Student: The target is a RES domain-containing protein from Paenibacillus, possibly just one domain of it: MYVSNNVDALNKYQQFTKLFEKNRFLIDQDHDFIKHYLSSLATKTHEVRKGQKFYRARVNGLSPFENDKDLDAPPDGKASFGRVNPRGISYLYVAETKKTVIAEVQPWLNASITIAECTALDSLKVVDLLPSQQEIVAAHSYRKVISDEFSKPVRPDTKELDYVPTQYMAEWFKSKGLDGIRYGSALHFGGINLAFFDPTKLQVRKIEEVTVKAIDYSTD

The starting binder is a nanobody, numbered sequentially along its chain: QVQLVETGGGLVQAGGSLRLSCAASGRTFNNYLIAWFRQAPGTEREFVALIDSDGDTAYADSVKGRFVISRDNDKNMAYLQMNSLKSEDTAIYYCGAVRSGRLYGLSKPSSYDYWGQGTQVTVSS

Structure prediction before any mutation:
């Protein structure tokens, strides 16, 4: 079944984001975007198997991070806001590969990076926001639009309010019993990121340190 | 853990004012969104107003312009100033708390982790 590129998914999403300018705490649960499109997105899930491994990274300062706890998600109350989590609520952000997670921390040349392995302690179910090939070709599918919103890198001009719609959508998925979201990487072509709503469901362990020796850019 | 106690309820004439207080004890009050709900006999608990850790607020349409929510983080207190009271404002008022940053479901009582015991407000004609 093709998703029509005439759905104008971007315009519908932009209309949805404007709700947060007036009443970000009291979003109408009967809004068309939530009932029809967000609900539809939640029907595609991905199983994370017990023992499946993911990667998390931090750029080192003067010395490398020494222990596993330094690579954990922040404690509740201390999390800065992100694309998926609001300030003060901690989610665990990971990538499927080391290459992806290194790109996601946006390092400079010769940056020193500590990498942790994150192992699922049980079977988990995440919403899969990766678009199918048909959705990619359809241009403006809802899954592609929403995946792109979650994938956007942090910019110097990013404001906390810019993340409110994606944070709301993540909370919506969490409220449906899902354990996290799976979305694409804008910083590593073909890379896959995940955010898990309960960091205690994965074990984080430091595994290595690396140094960035080259950075390649692609432009038009 | 957060423990919450409401005070300030009572009997008031229509058109009058009351100020409710929600005192919090235990963990860091500063990290919590505080909301007021109310419940009249035979009804479900109804959202009234909320205030997040940064002081941003939202109100139910039925109280907008008449009620003002505020907080004093140094004293671990939240307040509900109720003006121009009407008979339909008669209810038990509850304060609830949930970690600030939440956006989903804040008009629903099930979204809140901690509750006070409630304080009765009665508005007479």
């Amino acid at each position: 079944m093709y998703v029509s590129n005439n759905v104008d998914a971007l315009n519908k999403y932009q209309q949805f984001t404007k709700l947060f300018e007036k009443n970000r705490f009291l979003i109408d649960q009967d809004h068309d975007f939530i009932k029809h499109y967000l609900s539809s997105l939640a029907t595609k899930t991905h199983e994370v198997r017990k023992g499946q491994k993911f990667y998390r990274a931090r750029v080192n300062g003067l010395s490398p991070f020494e222990n596993d706890k330094d690579l954990d998600a922040p404690p509740d109350g201390k999390a800065s806001f992100g694309r998926v989590n609001p300030r003060g609520i901690s989610y665990l952000y990971v990538a499927e590969t080391k290459k992806t997670v290194i790109a996601e921390v946006q390092p400079w040349l010769n940056a020193s990076i500590t990498i942790a392995e994150c192992t699922a302690l049980d079977s988990l179910k995440v919403v899969d926001l990766l678009p199918s090939q048909q959705e990619i070709v359809a241009a403006h599918s809802y899954r592609k639009v929403i995946s792109d919103e979650f994938s956007k890198p942090v910019r110097p001009d990013t404001k906390e309010l810019d993340y409110v719609p994606t944070q709301y959508m993540a909370e919506w998925f969490k409220s449906k019993g899902l354990d996290g979201i799976r979305y694409g990487s804008a910083l590593h072509f073909g890379g896959i990121n995940l955010a898990f709503f309960d960091p205690t469901k994965l074990q984080v362990r430091k595994i290595e340190e690396v140094t960035v020796k080259a950075i390649d850019y692609s432009t038009d | 853990q957060v423990q919450l106690v409401e005070t300030g309820g009572g009997l008031v004439q229509a058109g009058g004012s009351l100020r409710l207080s929600c005192a919090a004890s235990g963990r860091t009050f500063n990290n919590y969104l505080i909301a007021w709900f109310r419940q009249a006999p035979g009804t479900e608990r109804e959202f009234v107003a909320l205030i997040d850790s940064d002081g941003d607020t939202a109100y139910a349409d039925s109280v907008k312009g008449r009620f003002v929510i505020s907080r004093d983080n140094d004293k671990n207190m939240a307040y509900l100033q109720m003006n121009s009271l009407k008979s339909e404002d008669t209810a038990i008022y509850y304060c609830g708390a949930v970690r600030s940053g939440r956006l989903y479901g804040l008009s629903k009582p099930s979204s809140y982790d901690y509750w006070g015991q409630g304080t009765q407000v009665t508005v007479s004609s």

Where do they meet?

Tutor: The target offers a loop bearing Arg24, Phe25, Leu26 and Gln29, loops around Asp76 and Pro86 to Ile89, and a helical surface including Val164, Tyr168, Glu171 and Trp172. The nanobody approaches mainly with CDR2 and CDR3. Every structure and binding effect here is computed, not measured.

Student: What does p.Tyr104Arg do in the binder's CDR3?

Tutor: It scores far below the starting design. Tyr104 hydrogen-bonds to target Gln29 and lies against Tyr168, Glu171, Trp172 and Ser175. With arginine, the model cannot place the binder reliably. A charge probably suits this partly aromatic surface poorly.

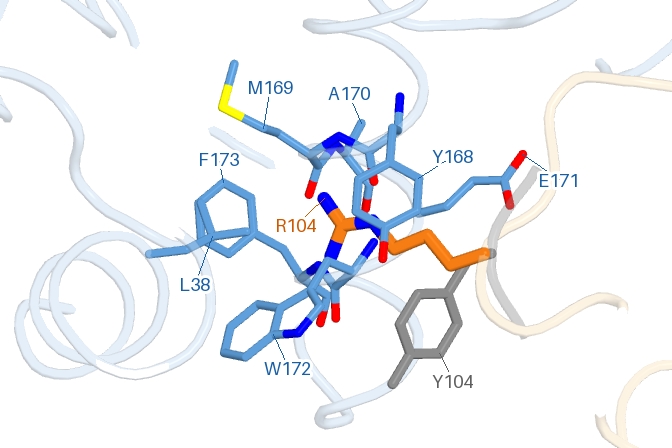
p.Tyr104Arg overlaid on the earlier pose near target Tyr168, Glu171 and Trp172, with the old side chain gray, the new orange and target residues blue. Each close-up shows one of several predicted models, with close polar atoms joined by dashes; the description keeps to bonds found in a majority of the models.

Student: What about p.Tyr32Pro/p.Leu103Trp?

Tutor: The calculation strongly disfavors it. Tyr32 in CDR1 has no consistent target contact, while Leu103 in CDR3 nestles against target Arg24, Val164 and Tyr168. The variant's pose is uncertain. Tryptophan may be too bulky, or proline may distort CDR1.

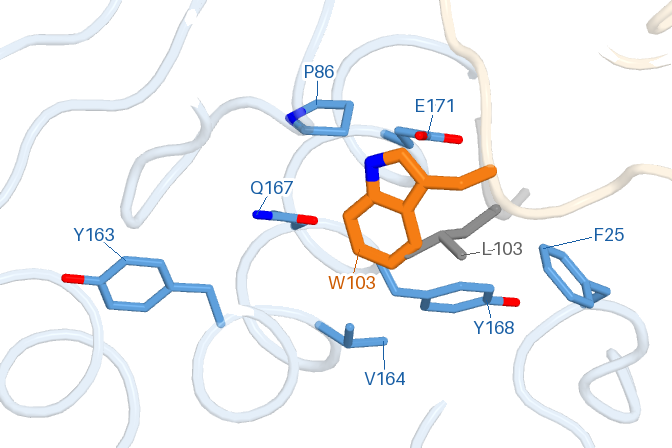
p.Leu103Trp overlaid on the earlier pose near target Val164, Gln167 and Tyr168.

Student: And p.Asn31Met, in CDR1?

Tutor: This variant is more likely to bind, by the model, and becomes the incumbent. Asparagine grazes target Gly77, and methionine brushes Asp76 as well, while binder Arg102 loses its packing on target Ile89. These contacts do not explain the gain.

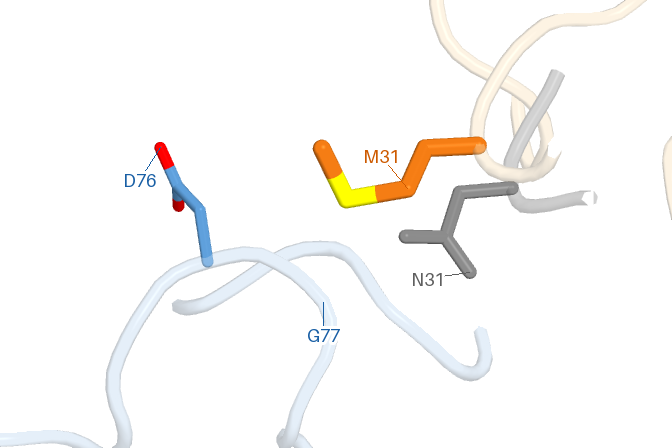
p.Asn31Met beside target Asp76 and Gly77.

Student: How does p.Gly105Ser fare?

Tutor: It scores level with the incumbent and is not kept. Serine turns this CDR3 position's faint contact with target Gln29 into a hydrogen bond, and binder Arg102 regains target Ile89. A new hydrogen bond need not help, perhaps because it replaces one to water.

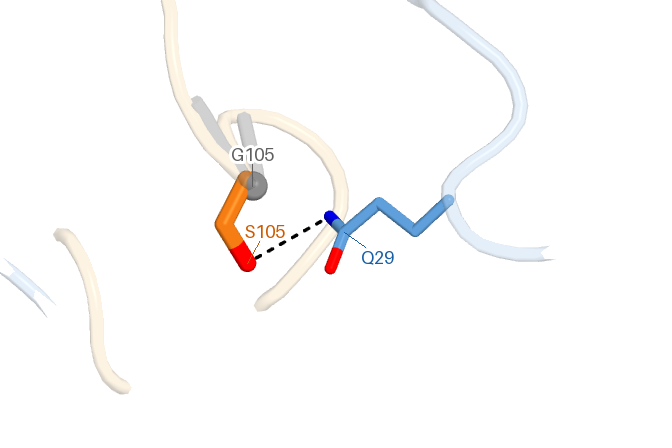
p.Gly105Ser beside target Gln29.

Student: What happens with p.Arg99Lys/p.Gly105Thr, both in CDR3?

Tutor: The pair is computed to be highly unfavorable. In the incumbent, Arg99 hydrogen-bonds to the backbone of target Gly88, whereas lysine only skims Asp76. Threonine presses on target Gln29, which glycine hardly reaches. The lost bond or crowding at position 105 could be responsible.

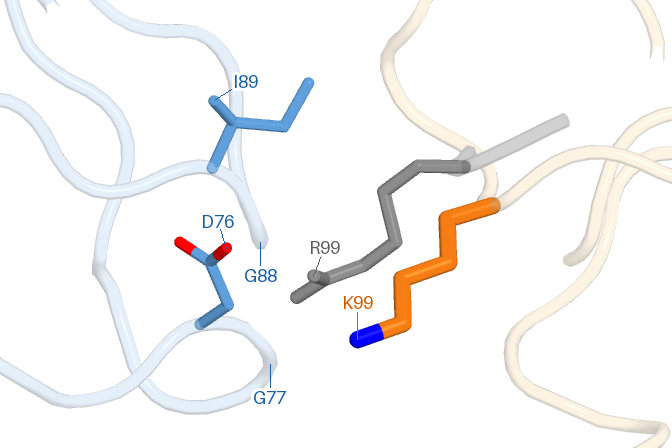
p.Arg99Lys near target Asp76, Gly77, Gly88 and Ile89.

Student: And p.Gly101Pro, in the same loop?

Tutor: It is inferior by the score. Proline rests against target Pro86, Arg87 and Ile89, which glycine only brushes, but binder Leu33 loses target Phe25. The rigid ring may shift the binder, trading a valuable contact for lesser ones.

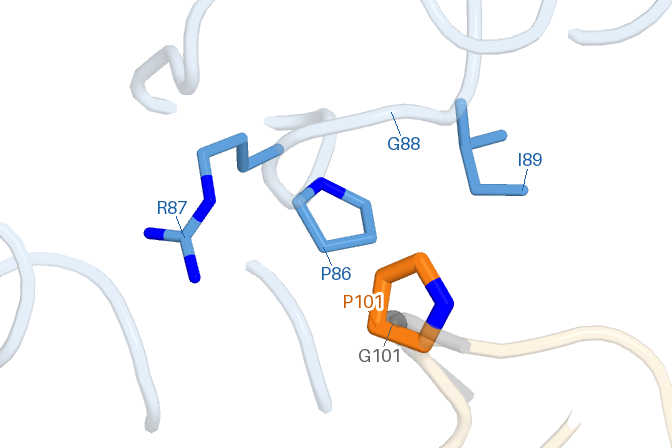
p.Gly101Pro beside target Pro86, Arg87, Gly88 and Ile89.

Student: What comes of p.Asn30Ser/p.Arg99Gln?

Tutor: The calculation favors it, so both mutations join Met31 in the incumbent. Position 30, in CDR1, makes no lasting target contact either way. Glutamine's amide keeps the bond to the target's Gly88 backbone, and the residue also leans on Ile89. Binder Arg102 recovers that same Ile89, and Tyr104 gains a hydrogen bond to target Lys176. Glutamine is a plausible contributor, but neither mutation appears alone.

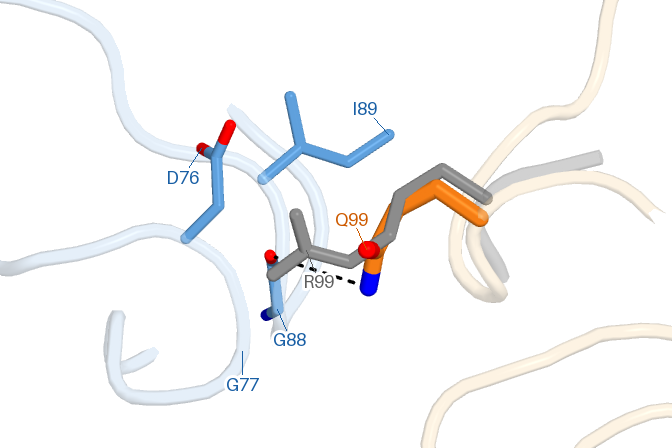
p.Arg99Gln near target Asp76, Gly77, Gly88 and Ile89.

Student: How about p.Leu106Gly, in CDR3?

Tutor: It is far less likely to bind, by the model. Leu106 is among the binder side chains surrounding target Phe25, and with glycine no dependable pose emerges. Removing the side chain presumably opens that hydrophobic cradle and loosens the loop.

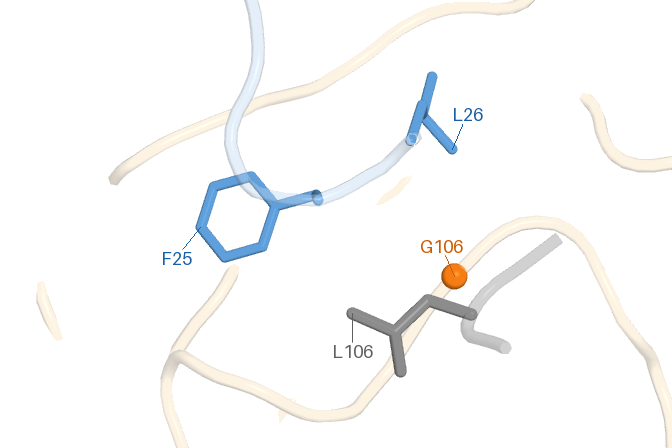
p.Leu106Gly overlaid on the earlier pose near target Phe25 and Leu26.

Student: And p.Asp56Glu/p.Ser100Asn?

Tutor: It scores below the incumbent. Asp56 in CDR2 touches target Phe25 and forms a salt bridge with Arg24; glutamate keeps only Phe25. Position 100 in CDR3 still just grazes target Arg87 to Ile89, and binder Tyr104 loses its Lys176 bond. The bridge seems to need aspartate's length as well as its charge, though the paired mutation clouds the cause.

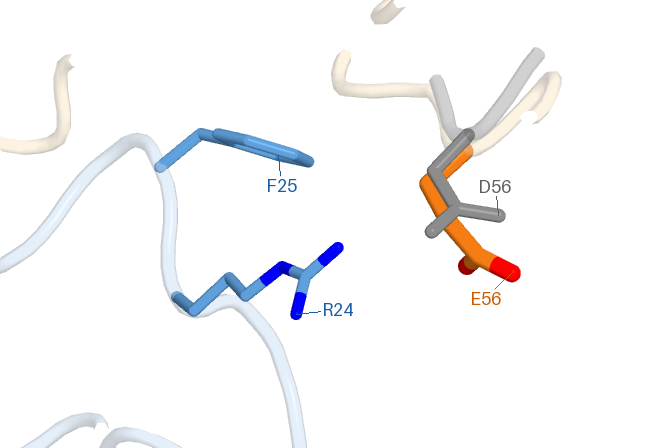
p.Asp56Glu beside target Arg24 and Phe25.

Student: What does p.Leu33Ile do in CDR1?

Tutor: It is computed to be unfavorable. Leucine sits against target Phe25, but isoleucine, branching nearer the backbone, has no stable target contact. Binder Asp54, Gln99 and Tyr104 also lose their bonds to target Arg87, Gly88 and Lys176, respectively. Shape apparently matters here, beyond hydrophobicity.

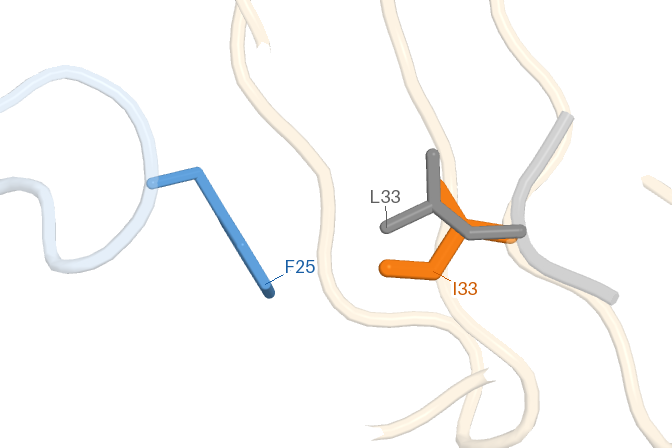
p.Leu33Ile near target Phe25.

Student: What about p.Leu33Arg/p.Asp54Ile?

Tutor: It is far inferior by the score, with no trustworthy pose. It replaces the leucine touching target Phe25 with a charged residue and removes the CDR2 acid that pairs with target Arg87. Either could be costly.

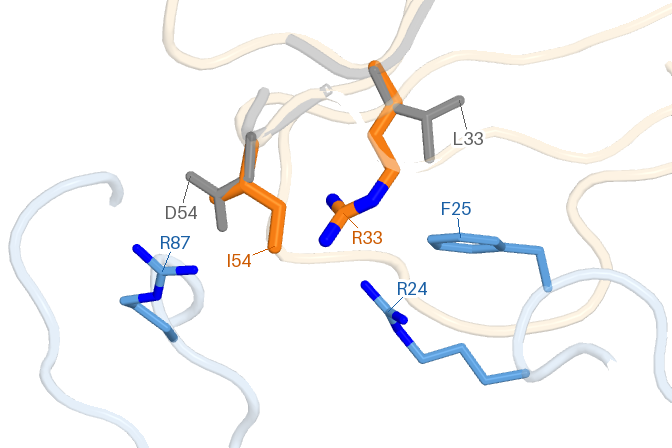
p.Leu33Arg/p.Asp54Ile overlaid on the earlier pose near target Arg24, Phe25 and Arg87.

Student: How does p.Leu103Pro fare?

Tutor: The calculation heavily disfavors it. Leu103 fits against target Arg24, Val164, Gln167 and Tyr168 and makes a backbone hydrogen bond to Glu171. The proline variant cannot be positioned with confidence. Proline has less reach and no backbone NH, so it may spoil both packing and bonding.

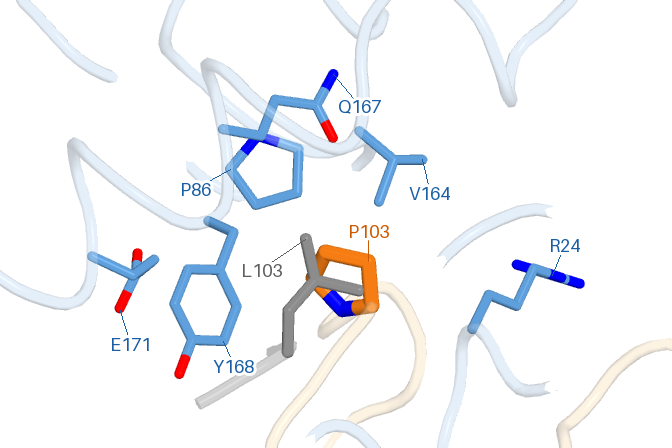
p.Leu103Pro overlaid on the earlier pose near target Val164, Gln167, Tyr168 and Glu171.

Student: And p.Asp56Tyr?

Tutor: It is less likely to bind, by the model. Tyrosine keeps target Phe25 but gives up the packing and salt bridge with Arg24, and binder Tyr104 loses target Lys176. Glutamate shows the same losses, which suggests that engaging Arg24 is this position's main job.

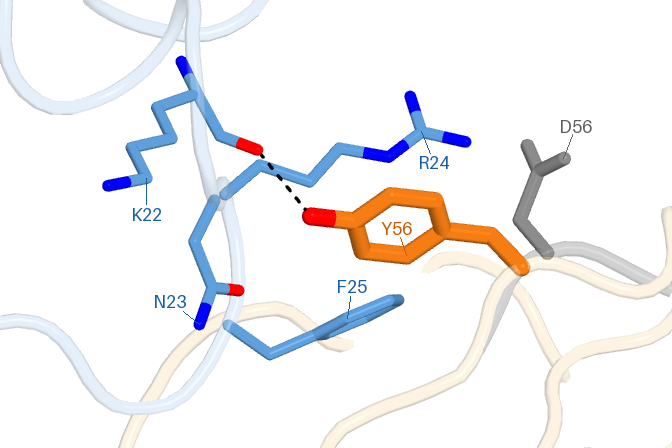
p.Asp56Tyr beside target Arg24 and Phe25.

Student: What happens with p.Leu33Asn?

Tutor: It scores far below the incumbent. Asparagine loses target Phe25, and binder Tyr104 loses target Lys176, although binder Gln99 picks up target Asp76. A polar amide is probably a poor substitute for leucine beside a phenyl ring.

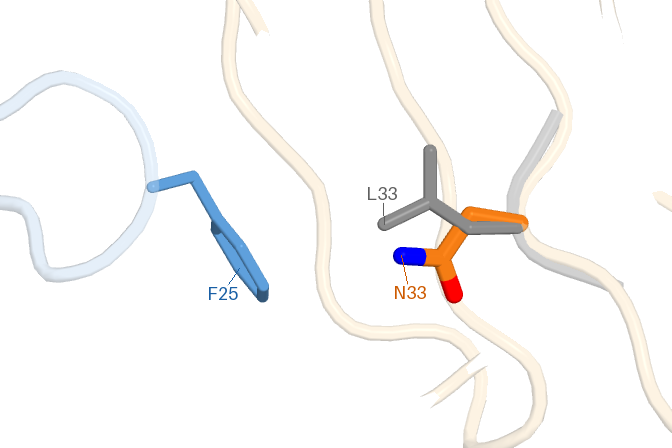
p.Leu33Asn near target Phe25.

Student: What comes of p.Tyr104Asp?

Tutor: It is computed to be very unfavorable. Tyrosine covers target Tyr168, Glu171 and Trp172 and bonds to Gln29 and Lys176, while aspartate leaves the pose unresolved. Target Glu171 may repel it, but arginine fares badly too, so burying either charge here looks costly.

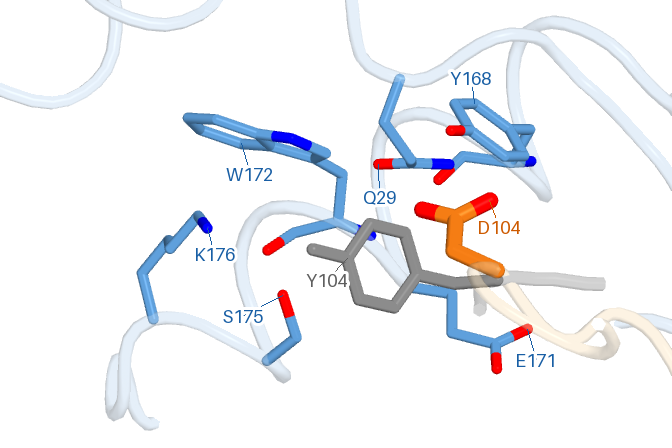
p.Tyr104Asp overlaid on the earlier pose near target Tyr168, Glu171, Trp172 and Lys176.

Student: How about p.Thr57Val/p.Leu103Tyr?

Tutor: It is inferior by the score. Position 57 in CDR2 skims target Phe25 either way. Tyr103 hydrogen-bonds to target Arg24 and reaches Phe25, but abandons Gln167, Tyr168 and the backbone bond to Glu171. Binder Tyr104 loses its bonds to target Glu171 and Lys176 while gaining one to Ser175. Binder Asp56 stops packing on target Arg24, and binder Gln99 gains packing on target Gly88. The larger ring may pry CDR3 from the helical surface, though valine's share is unknown.

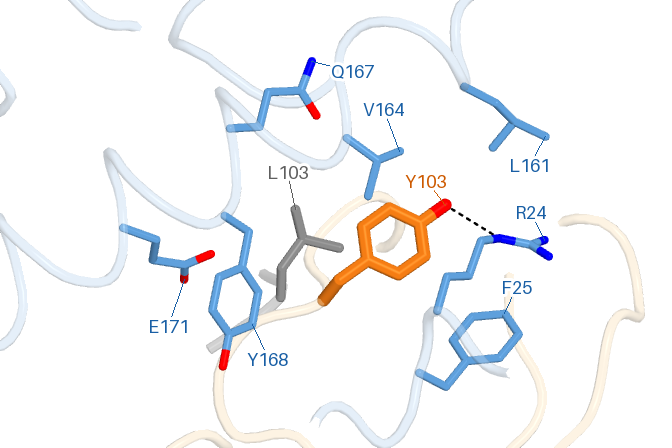
p.Leu103Tyr among target Arg24, Phe25, Val164, Tyr168 and Glu171.

Student: And p.Tyr104Val?

Tutor: It scores above the incumbent and replaces it. Valine gives up tyrosine's hydrogen bonds to target Gln29 and Lys176 and its contact with Ser175. It keeps the packing on Tyr168, Glu171 and Trp172 and the backbone bond to Glu171. Those side-chain bonds therefore seem dispensable, and a compact nonpolar group may fit more comfortably.

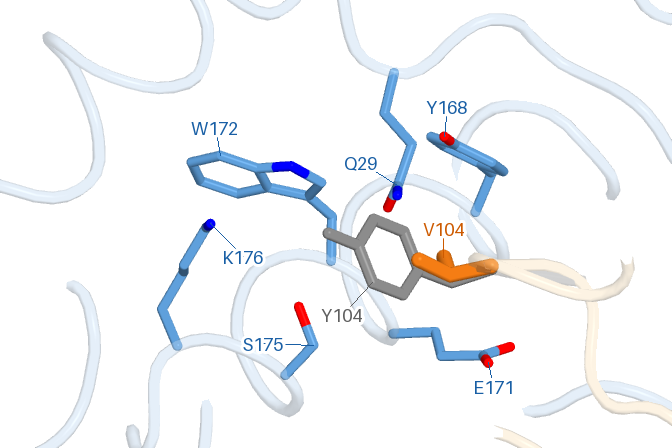
p.Tyr104Val beside target Tyr168, Glu171 and Trp172.

Student: Which design is best overall?

Tutor: The one carrying p.Asn30Ser/p.Asn31Met/p.Arg99Gln/p.Tyr104Val. It is far more likely to bind than the start, by the model, and its interface is predicted with confidence: QVQLVETGGGLVQAGGSLRLSCAASGRTFSMYLIAWFRQAPGTEREFVALIDSDGDTAYADSVKGRFVISRDNDKNMAYLQMNSLKSEDTAIYYCGAVQSGRLVGLSKPSSYDYWGQGTQVTVSS

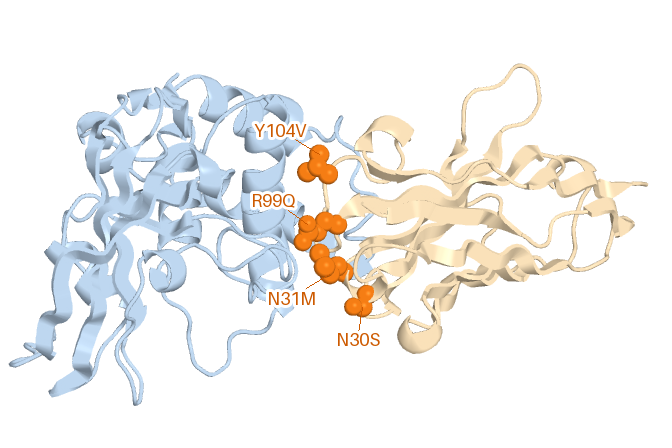
The final complex, with the target pale blue, the binder pale orange and side chains that differ from the start as orange spheres.

Student: So what does this target want from a binder?

Tutor: The predictions favor a hydrophobic cradle for target Phe25, notably binder Leu33 and Leu106, supported by Leu50 and Ala58, with framework Phe47 on target Leu26. They favor short acids beside target Arg24, namely binder Asp56 and the unvaried Asp52.

On the helical surface, they favor leucine at binder position 103 and an uncharged, hydrophobic residue at 104, with valine the best of those tried. Both keep backbone bonds to target Glu171, which also pairs with binder Arg102. Binder Gln99 bonds to the target's Gly88 backbone, and Met31 is favored for unclear reasons.

The predictions argue against charge at binder position 104, proline at 101 or 103, glycine at 106, and replacing Leu33 or Asp56, even with close relatives. Large aromatics at 103 also look unpromising, though they appear only alongside other mutations.